# A minibinder for a Williamsia limonene-1,2-epoxide hydrolase family protein

The target was a limonene-1,2-epoxide hydrolase family protein from Williamsia.

Target sequence: MALVYPQRSDSDRTRRGGSVVDCLLWSPEDVTIRFLESLALADPDVAEQMLAPQVEYRVGRSGTRRGRAAVMRRLHRIAGSSWGFDVVVHQVTRVGSTVRTERTDAFIRGRLRIQVAVRGTAEVHDGKIVRWQDEMGRVALVRAISRGLLGAAVPSVRAHMPPQ

Starting binder sequence: MDPDKIYTLKDLLELFDIDEDATIDAIENLDPPLTEEQAEDLYEFAKEFRGDGETAKIVLRFARFVIARRNGLPVDFKQ

Backbone model:
């Protein structure tokens, strides 16, 4: 899937809150999906534009990362400079400004492929992600990383994306 | 599977239904070899995603097992 950015148009100042023009038509779930897809397409500029300046990011019970710059530094490590990223979203639900996703994430580095089921929650205000929380099970994470290491040595073990 | 019951490589391989001897042979001939830097990356990766040290320790232990076997050391995965 290709991401296309239209040229910036002259629009009402209230509608220019840092979003690409077409993002003004996007629901909270569309913002959430576009953010994930931008990481998979290795387009950090698009991903960064979808984060609020004071975005909060947390995985499980880890400490909360705060601020767009801090979050983008982490994302560059896992979906850019050190690791590739791929994702399949299986389910998206929204209640108000809260979006929940069930997905399969893959983190790729050469022959290493770490593929894990993730449950995500995003809060989206004014077309920007203000809070992002991902969760995965301990068993699932151990299995995913172990499979990645074994799959680098034994190709038949390497994980593949399930269908949507 | 209960992660607290993953004590040996065989326990782990049951998740994937693969032969242990073939897996050890592949690990010992892995090219390019897994590096200590990559093992530390995996540790930090697991620690950051789970937020606890127990999961990350299992990951690091397994990664270091892979490195040691590739370097010819007759170590076991168990801890």
């Amino acid at each position: 899937m290709a991401l296309v950015y239209p040229q910036r148009s002259d629009s009402d100042r209230t509608r220019r809150g840092g979003s690409v023009v077409d993002c003004l038509l996007w629901s909270p779930e569309d913002v959430t999906i576009r953010f994930l897809e931008s990481l998979a397409l290795a387009d950090p500029d698009v991903a960064e534009q979808m984060l609020a300046p004071q975005v909060e990011y947390r995985v499980g019970r880890s400490g909360t990362r705060r601020g767009r710059a801090a979050v983008m530094r982490r994302l560059h490590r896992i979906a850019g400079s050190s690791w590739g990223f791929d994702v399949v979203v299986h389910q998206v639900t929204r209640v108000g400004s809260t979006v929940r996703t069930e997905r399969t994430d893959a983190f790729i580095r050469g022959r290493l492929r770490i593929q894990v089921a993730v449950r995500g929650t995003a809060e989206v205000h004014d077309g920007k992600i203000v809070r992002w929380q991902d969760e995965m099970g301990r068993v699932a994470l151990v299995r995913a990383i172990s499979r990645g290491l074994l799959g680098a040595a034994v190709p038949s073990v390497r994980a593949h994306m399930p269908p949507q | 599977m209960d992660p607290d019951k993953i004590y040996t490589l065989k326990d782990l391989l049951e998740l994937f239904d693969i032969d242990e001897d073939a897996t050890i042979d592949a690990i010992e001939n892995l090219d390019p070899p897994l590096t200590e830097e990559q093992a530390e990356d995996l540790y930090e990766f697991a620690k950051e995603f789970r937020g606890d040290g127990e999961t990350a320790k299992i990951v690091l232990r397994f990664a270091r097992f892979v490195i040691a076997r590739r370097n010819g050391l007759p170590v076991d995965f168990k801890q």

All structures were computed and all binding outcomes inferred from them; nothing was measured.

## 1. Phe49 to Leu, Glu54 to Asp

Changing binder Phe49 to Leu in helix 3 and Glu54 to Asp in helix 4 increased predicted affinity. Leucine kept the ring's contacts with target Phe107, Met136 and Leu141 but gave up Val59 and Ile78, while either acid at position 54 only grazed target Arg138. A smaller nonpolar side chain may have fitted this hydrophobic patch more easily, although neither substitution was tested alone. The variant became the incumbent.

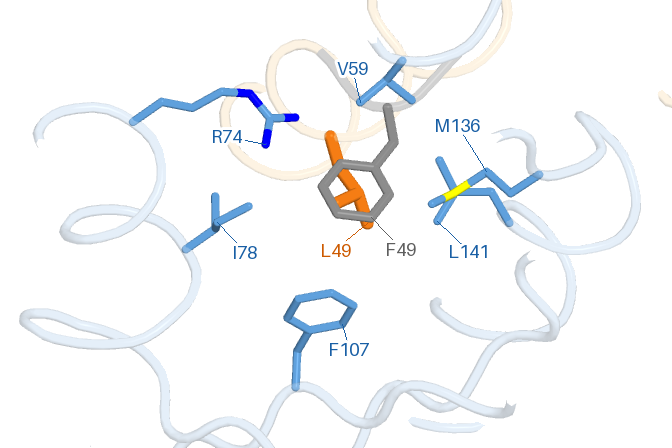
Phe49 to Leu, with the old side chain gray, the new one orange, and target residues, including Phe107, Met136 and Leu141, blue. The close-ups each come from a single predicted structure, whose polar contacts are dashed; the text follows the consensus of the predictions, so the two can differ.

## 2. Pro3 to Lys, Phe45 to Arg

With Pro3 to Lys in the binder's opening loop and Phe45 to Arg in helix 3, predicted affinity decreased sharply. Pro3 had rested on target Arg138 and Val139, and Phe45 on target Trp83, Phe107 and Ile114. The variant could not be placed reliably and was dropped. Positive charge probably suited neither an arginine neighbor nor a nonpolar cluster.

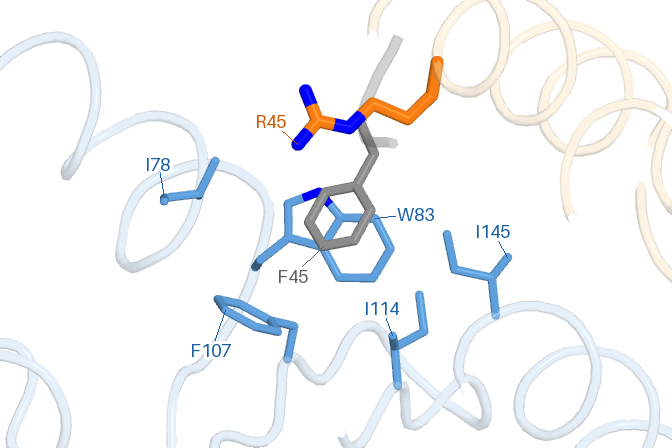
Phe45 to Arg, overlaid on the incumbent's pose, with target Trp83, Phe107 and Ile114.

## 3. Leu42 to Ile, Leu49 to Ala

Two substitutions in binder helix 3, Leu42 to Ile and Leu49 to Ala, decreased predicted affinity. Ile42 kept target Leu149 and exchanged Trp83 for Leu112. Ala49 reached only target Met136, suggesting that a methyl group underfilled the hydrophobic patch. Other losses included the salt bridge from binder Asp52 to target Arg138. The incumbent stayed.

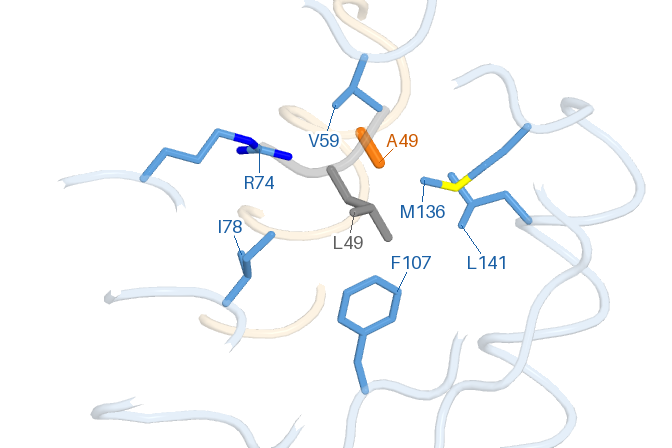
Leu49 to Ala beside target Phe107, Met136 and Leu141.

## 4. Asp2 to Ile, Val59 to Trp

Replacing binder Asp2 with Ile in the opening loop and Val59 with Trp in helix 4 brought a large decrease in predicted affinity. Asp2 had only brushed target Val139, whereas binder Val59 had packed against target Ile145. No dependable pose emerged, so crowding by the bulky indole remained a conjecture. Neither substitution was kept.

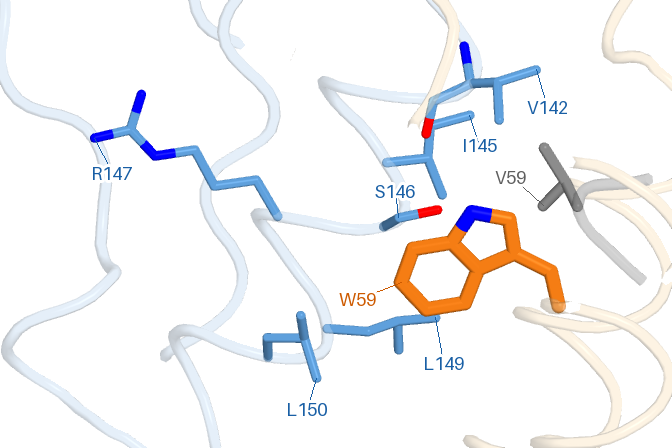
Binder Val59 to Trp, overlaid on the incumbent's pose, with target Val142, Ile145 and Ser146.

## 5. Ala46 to Ser, Leu49 to Arg

This step combined Ala46 to Ser and Leu49 to Arg in binder helix 3, and predicted affinity decreased steeply. Ala46 had lightly touched target Leu141 and Ile145, while Leu49 had lain against target Phe107, Met136 and Leu141. The new binding mode was unresolved, but burying a hydroxyl and a charge on such a greasy surface was probably costly. The incumbent remained.

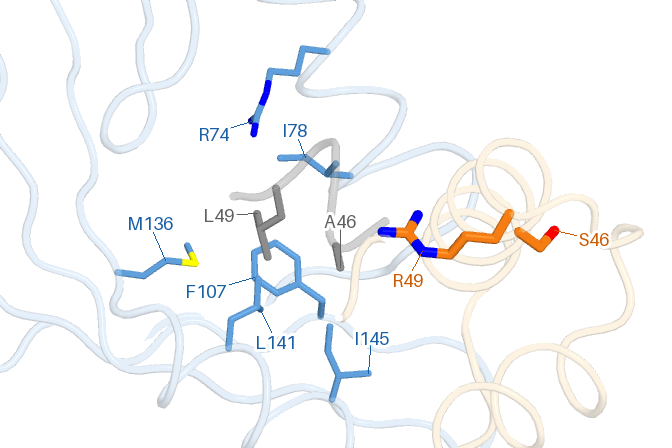
Leu49 to Arg and Ala46 to Ser, overlaid on the incumbent's pose, with target Phe107, Met136, Leu141 and Ile145.

## 6. Glu48 to Val, Asp52 to Lys

Glu48 to Val in binder helix 3, with Asp52 to Lys in the following loop, greatly decreased predicted affinity. Glu48 had formed salt bridges with target Arg65 and Arg77, and Asp52 with target Arg138. Valine could not pair with arginine, and lysine would tend to repel it, which may explain why the variant found no convincing pose. It was discarded.

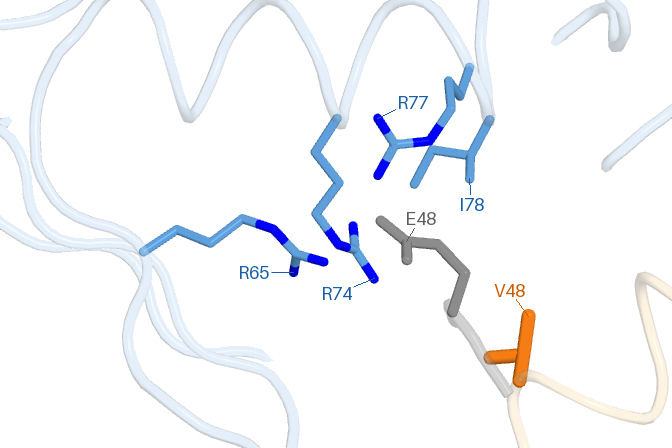
Glu48 to Val, overlaid on the incumbent's pose, with target Arg65, Arg74 and Arg77.

## 7. Phe16 to Leu, Ile18 to Phe

When binder Phe16 in helix 1 became Leu and Ile18 in the next loop became Phe, predicted affinity increased substantially. Phe16 had covered target Arg143, Ser146, Arg147 and Leu150, while Ile18 had scarcely reached the last of these. Phe18 took over that whole surface, and Leu16 packed against target Val142 and Arg143, with a backbone hydrogen bond to the arginine.

The pair seemed to cooperate, keeping a ring against this target helix while extending the nonpolar coverage along it. Binder Val59 also gained contact with target Val142. Both substitutions entered the incumbent.

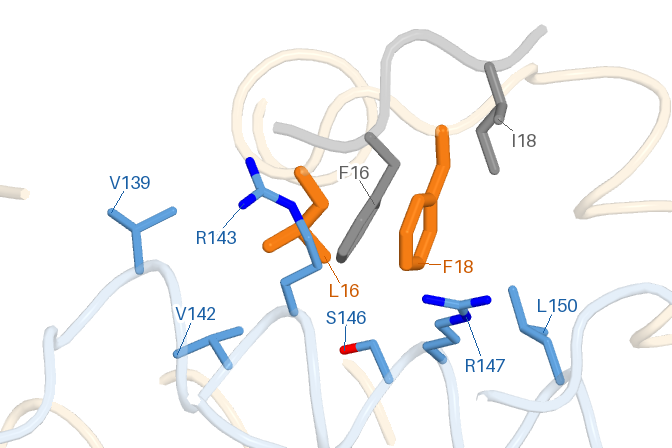
Phe16 to Leu and Ile18 to Phe, with the old binder overlaid on the new pose, beside target Val142, Arg143, Ser146, Arg147 and Leu150.

## 8. Ala46 to Ile, Asp54 to Tyr

Binder Ala46 to Ile in helix 3 and Asp54 to Tyr in helix 4 decreased predicted affinity markedly. Ala46 had only skimmed target Leu141 and Ile145, and Asp54 target Arg138. These faint contacts did not explain the result, and the variant had no trustworthy pose. The larger side chains may have lacked room. Neither was retained.

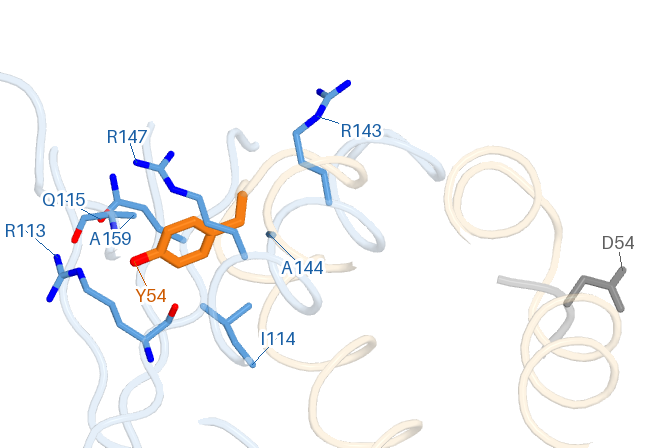
Asp54 to Tyr, overlaid on the incumbent's pose, with target Arg113, Gln115, Arg143 and Arg147.

## 9. Ala46 to Lys, Glu48 to Tyr

After Ala46 to Lys and Glu48 to Tyr in binder helix 3, predicted affinity decreased heavily. In the incumbent, Glu48 bridged target Arg65, Arg74 and Arg77, and Ala46 bordered target Leu141 and Ile145. The variant's placement was uncertain, but it plausibly deprived the arginines of their countercharge while bringing lysine to a nonpolar surface. The incumbent held.

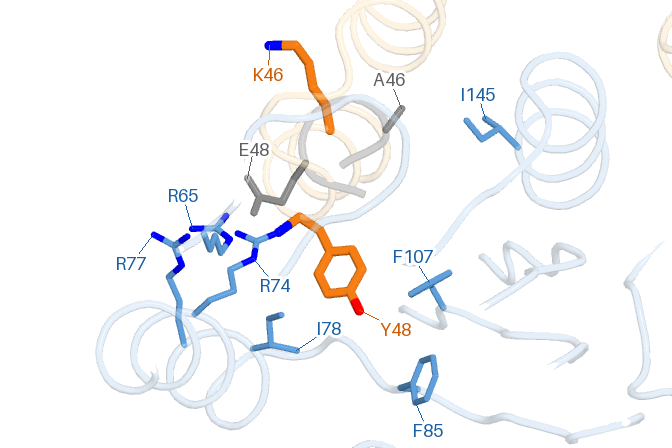
Glu48 to Tyr and Ala46 to Lys with target Arg65, Arg74, Arg77 and Ile145.

## 10. Arg50 to Glu, Asp52 to Tyr

Pairing Arg50 to Glu in binder helix 3 with Asp52 to Tyr in the adjoining loop gave a large decrease in predicted affinity. Arg50 had contacted target Met136, Arg138 and Leu141 and hydrogen-bonded to the methionine's backbone; Glu50 retained only the leucine. Tyr52 leaned on target Arg61 and Arg138 but could not form aspartate's salt bridge. The new acid apparently did not replace the old one, and the pair was dropped.

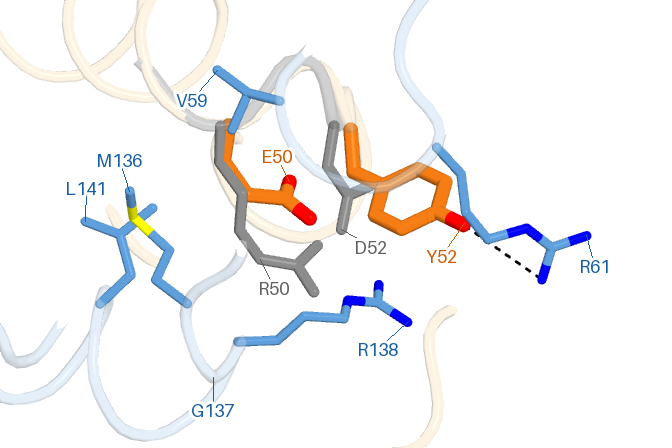
Arg50 to Glu and Asp52 to Tyr with target Arg61, Met136, Arg138 and Leu141.

## 11. Phe18 to Asn, Asp52 to Ser

Two binder loop substitutions, Phe18 to Asn and Asp52 to Ser, strongly decreased predicted affinity. They removed the ring spanning target Arg143, Ser146, Arg147 and Leu150 and the charge paired with target Arg138. No reliable complex was obtained, perhaps because small, neutral polar groups could fill neither role. The incumbent was unchanged.

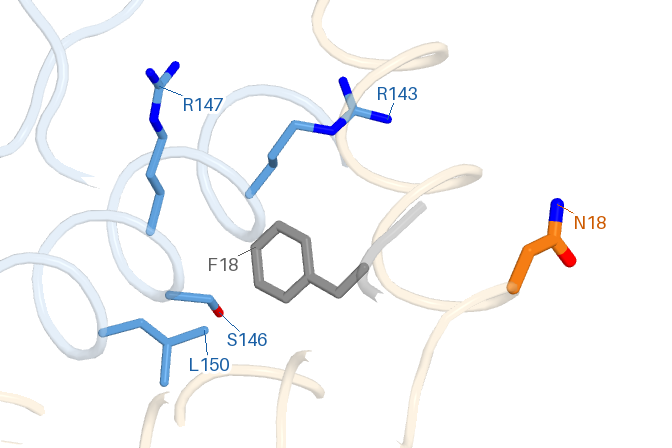
Phe18 to Asn, overlaid on the incumbent's pose, with target Arg143, Ser146, Arg147 and Leu150.

## 12. Ala26 to His, Leu49 to Met

With binder Ala26 to His in helix 2 and Leu49 to Met in helix 3, predicted affinity decreased. His26 kept target Leu150 and added Val154. Met49 kept target Phe107 and Met136 and added Leu141, but lost a backbone hydrogen bond to target Arg74. Binder Phe45 also parted from target Ile78. These mixed changes offered no clear explanation, and the variant was set aside.

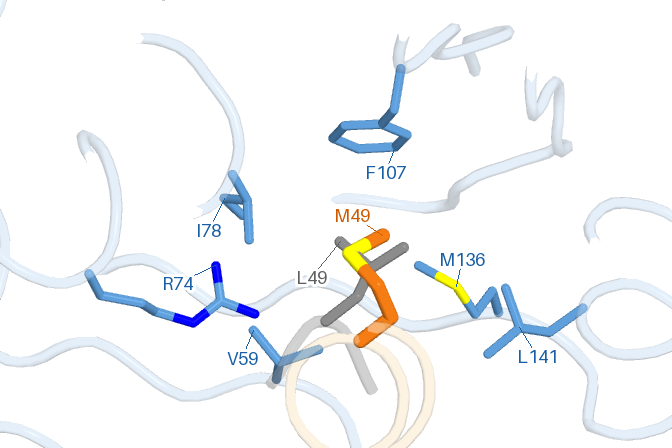
Leu49 to Met with target Arg74, Phe107, Met136 and Leu141.

## 13. Leu16 to Ala, Asp52 to Gly

Shortening binder Leu16 to Ala in helix 1 and loop residue Asp52 to Gly decreased predicted affinity severely. Leu16 had packed against target Val142 and Arg143, and Asp52 had paired with target Arg138. Losing nonpolar bulk, charge or both may have left the variant without a well-defined pose. The incumbent stood.

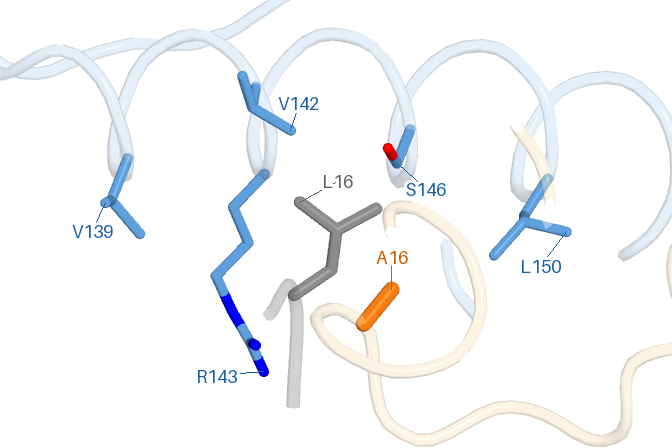
Leu16 to Ala with target Val139, Val142 and Arg143.

## 14. Leu42 to Ile, Arg50 to Gly

Leu42 to Ile and Arg50 to Gly, both in binder helix 3, increased predicted affinity. Ile42 only grazed target Ile145 and Leu149, where leucine had packed. Gly50 surrendered arginine's packing and its hydrogen bond to target Met136, but removed a positive charge close to target Arg138, while binder Leu49 regained target Leu141.

Relief of repulsion may have outweighed the lost contacts. This remained tentative, since Glu50 had also removed that charge in step 10, although there the Asp52 salt bridge was lost too. Both substitutions passed into the incumbent.

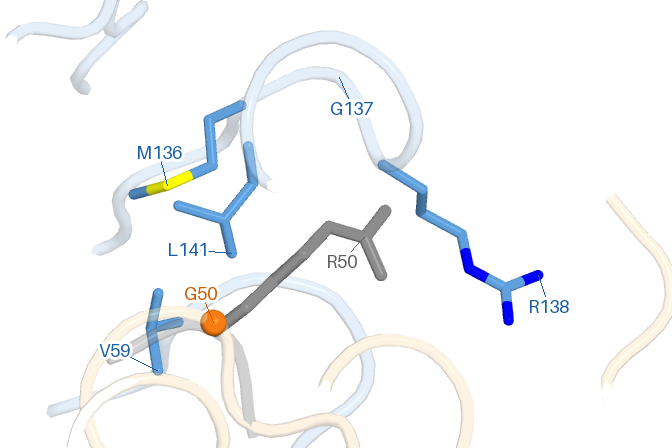
Arg50 to Gly with target Met136, Arg138 and Leu141.

## 15. Leu49 to Phe, Gly50 to Tyr

Changing Leu49 to Phe and Gly50 to Tyr in binder helix 3 decreased predicted affinity. Phe49 kept target Phe107 but traded Met136 and Leu141 for Val59 and Ile78. Where glycine had made little contact, Tyr50 packed against target Val59, Met136 and Leu141 and formed backbone hydrogen bonds with target Arg61 and Ser62. Farther away, binder Ala26, Leu30 and Asp31 lost contacts with target Leu150, Ala152 and Arg111, respectively, suggesting that the rings had shifted the binder. The incumbent was kept.

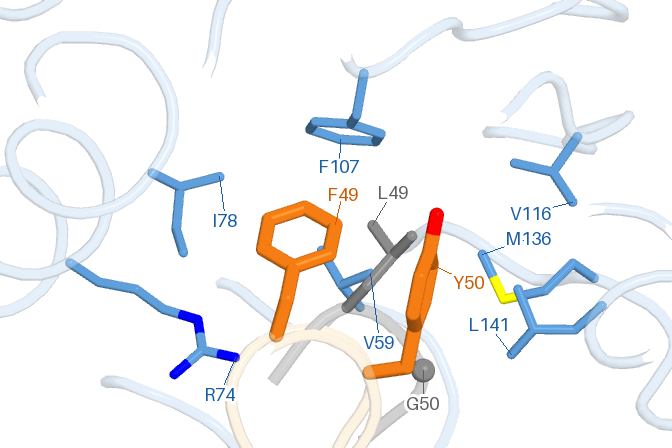
Leu49 to Phe and Gly50 to Tyr with target Val59, Ile78, Phe107, Met136 and Leu141.

## What the predictions favored

The best design came from step 14, with predicted affinity far above that of the start. It carried Phe16 to Leu, Ile18 to Phe, Leu42 to Ile, Phe49 to Leu, Arg50 to Gly and Glu54 to Asp.

Final binder sequence: MDPDKIYTLKDLLELLDFDEDATIDAIENLDPPLTEEQAEDIYEFAKELGGDGDTAKIVLRFARFVIARRNGLPVDFKQ

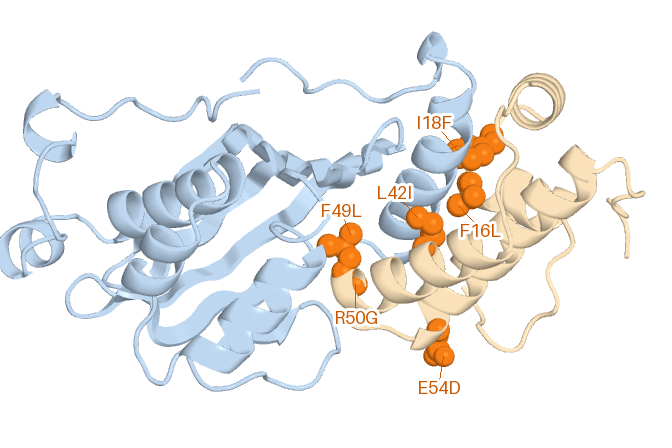
The final complex, with the target pale blue, the binder pale orange and side chains differing from the start as orange spheres.

The predictions favored fitted nonpolar packing flanked by acids, although paired substitutions left each individual preference an inference. Binder Leu16 and Phe18 supplied an aliphatic chain and a ring along the target helix from Val142 to Leu150, supported by the compact binder Val59. Aromatic Phe45 met target Ile78, Trp83, Phe107 and Ile114, and a medium-sized leucine at binder position 49 suited target Phe107, Met136 and Leu141. Binder Glu48 offered negative charge to target Arg65, Arg74 and Arg77, as binder Asp52 did to target Arg138. Small residues were preferred at binder positions 46 and 50.

The predictions disfavored designs that removed either of those acids, put charge into the hydrophobic patches, trimmed binder Leu16, Phe18 or Leu49, or added bulk at binder positions 46 and 59.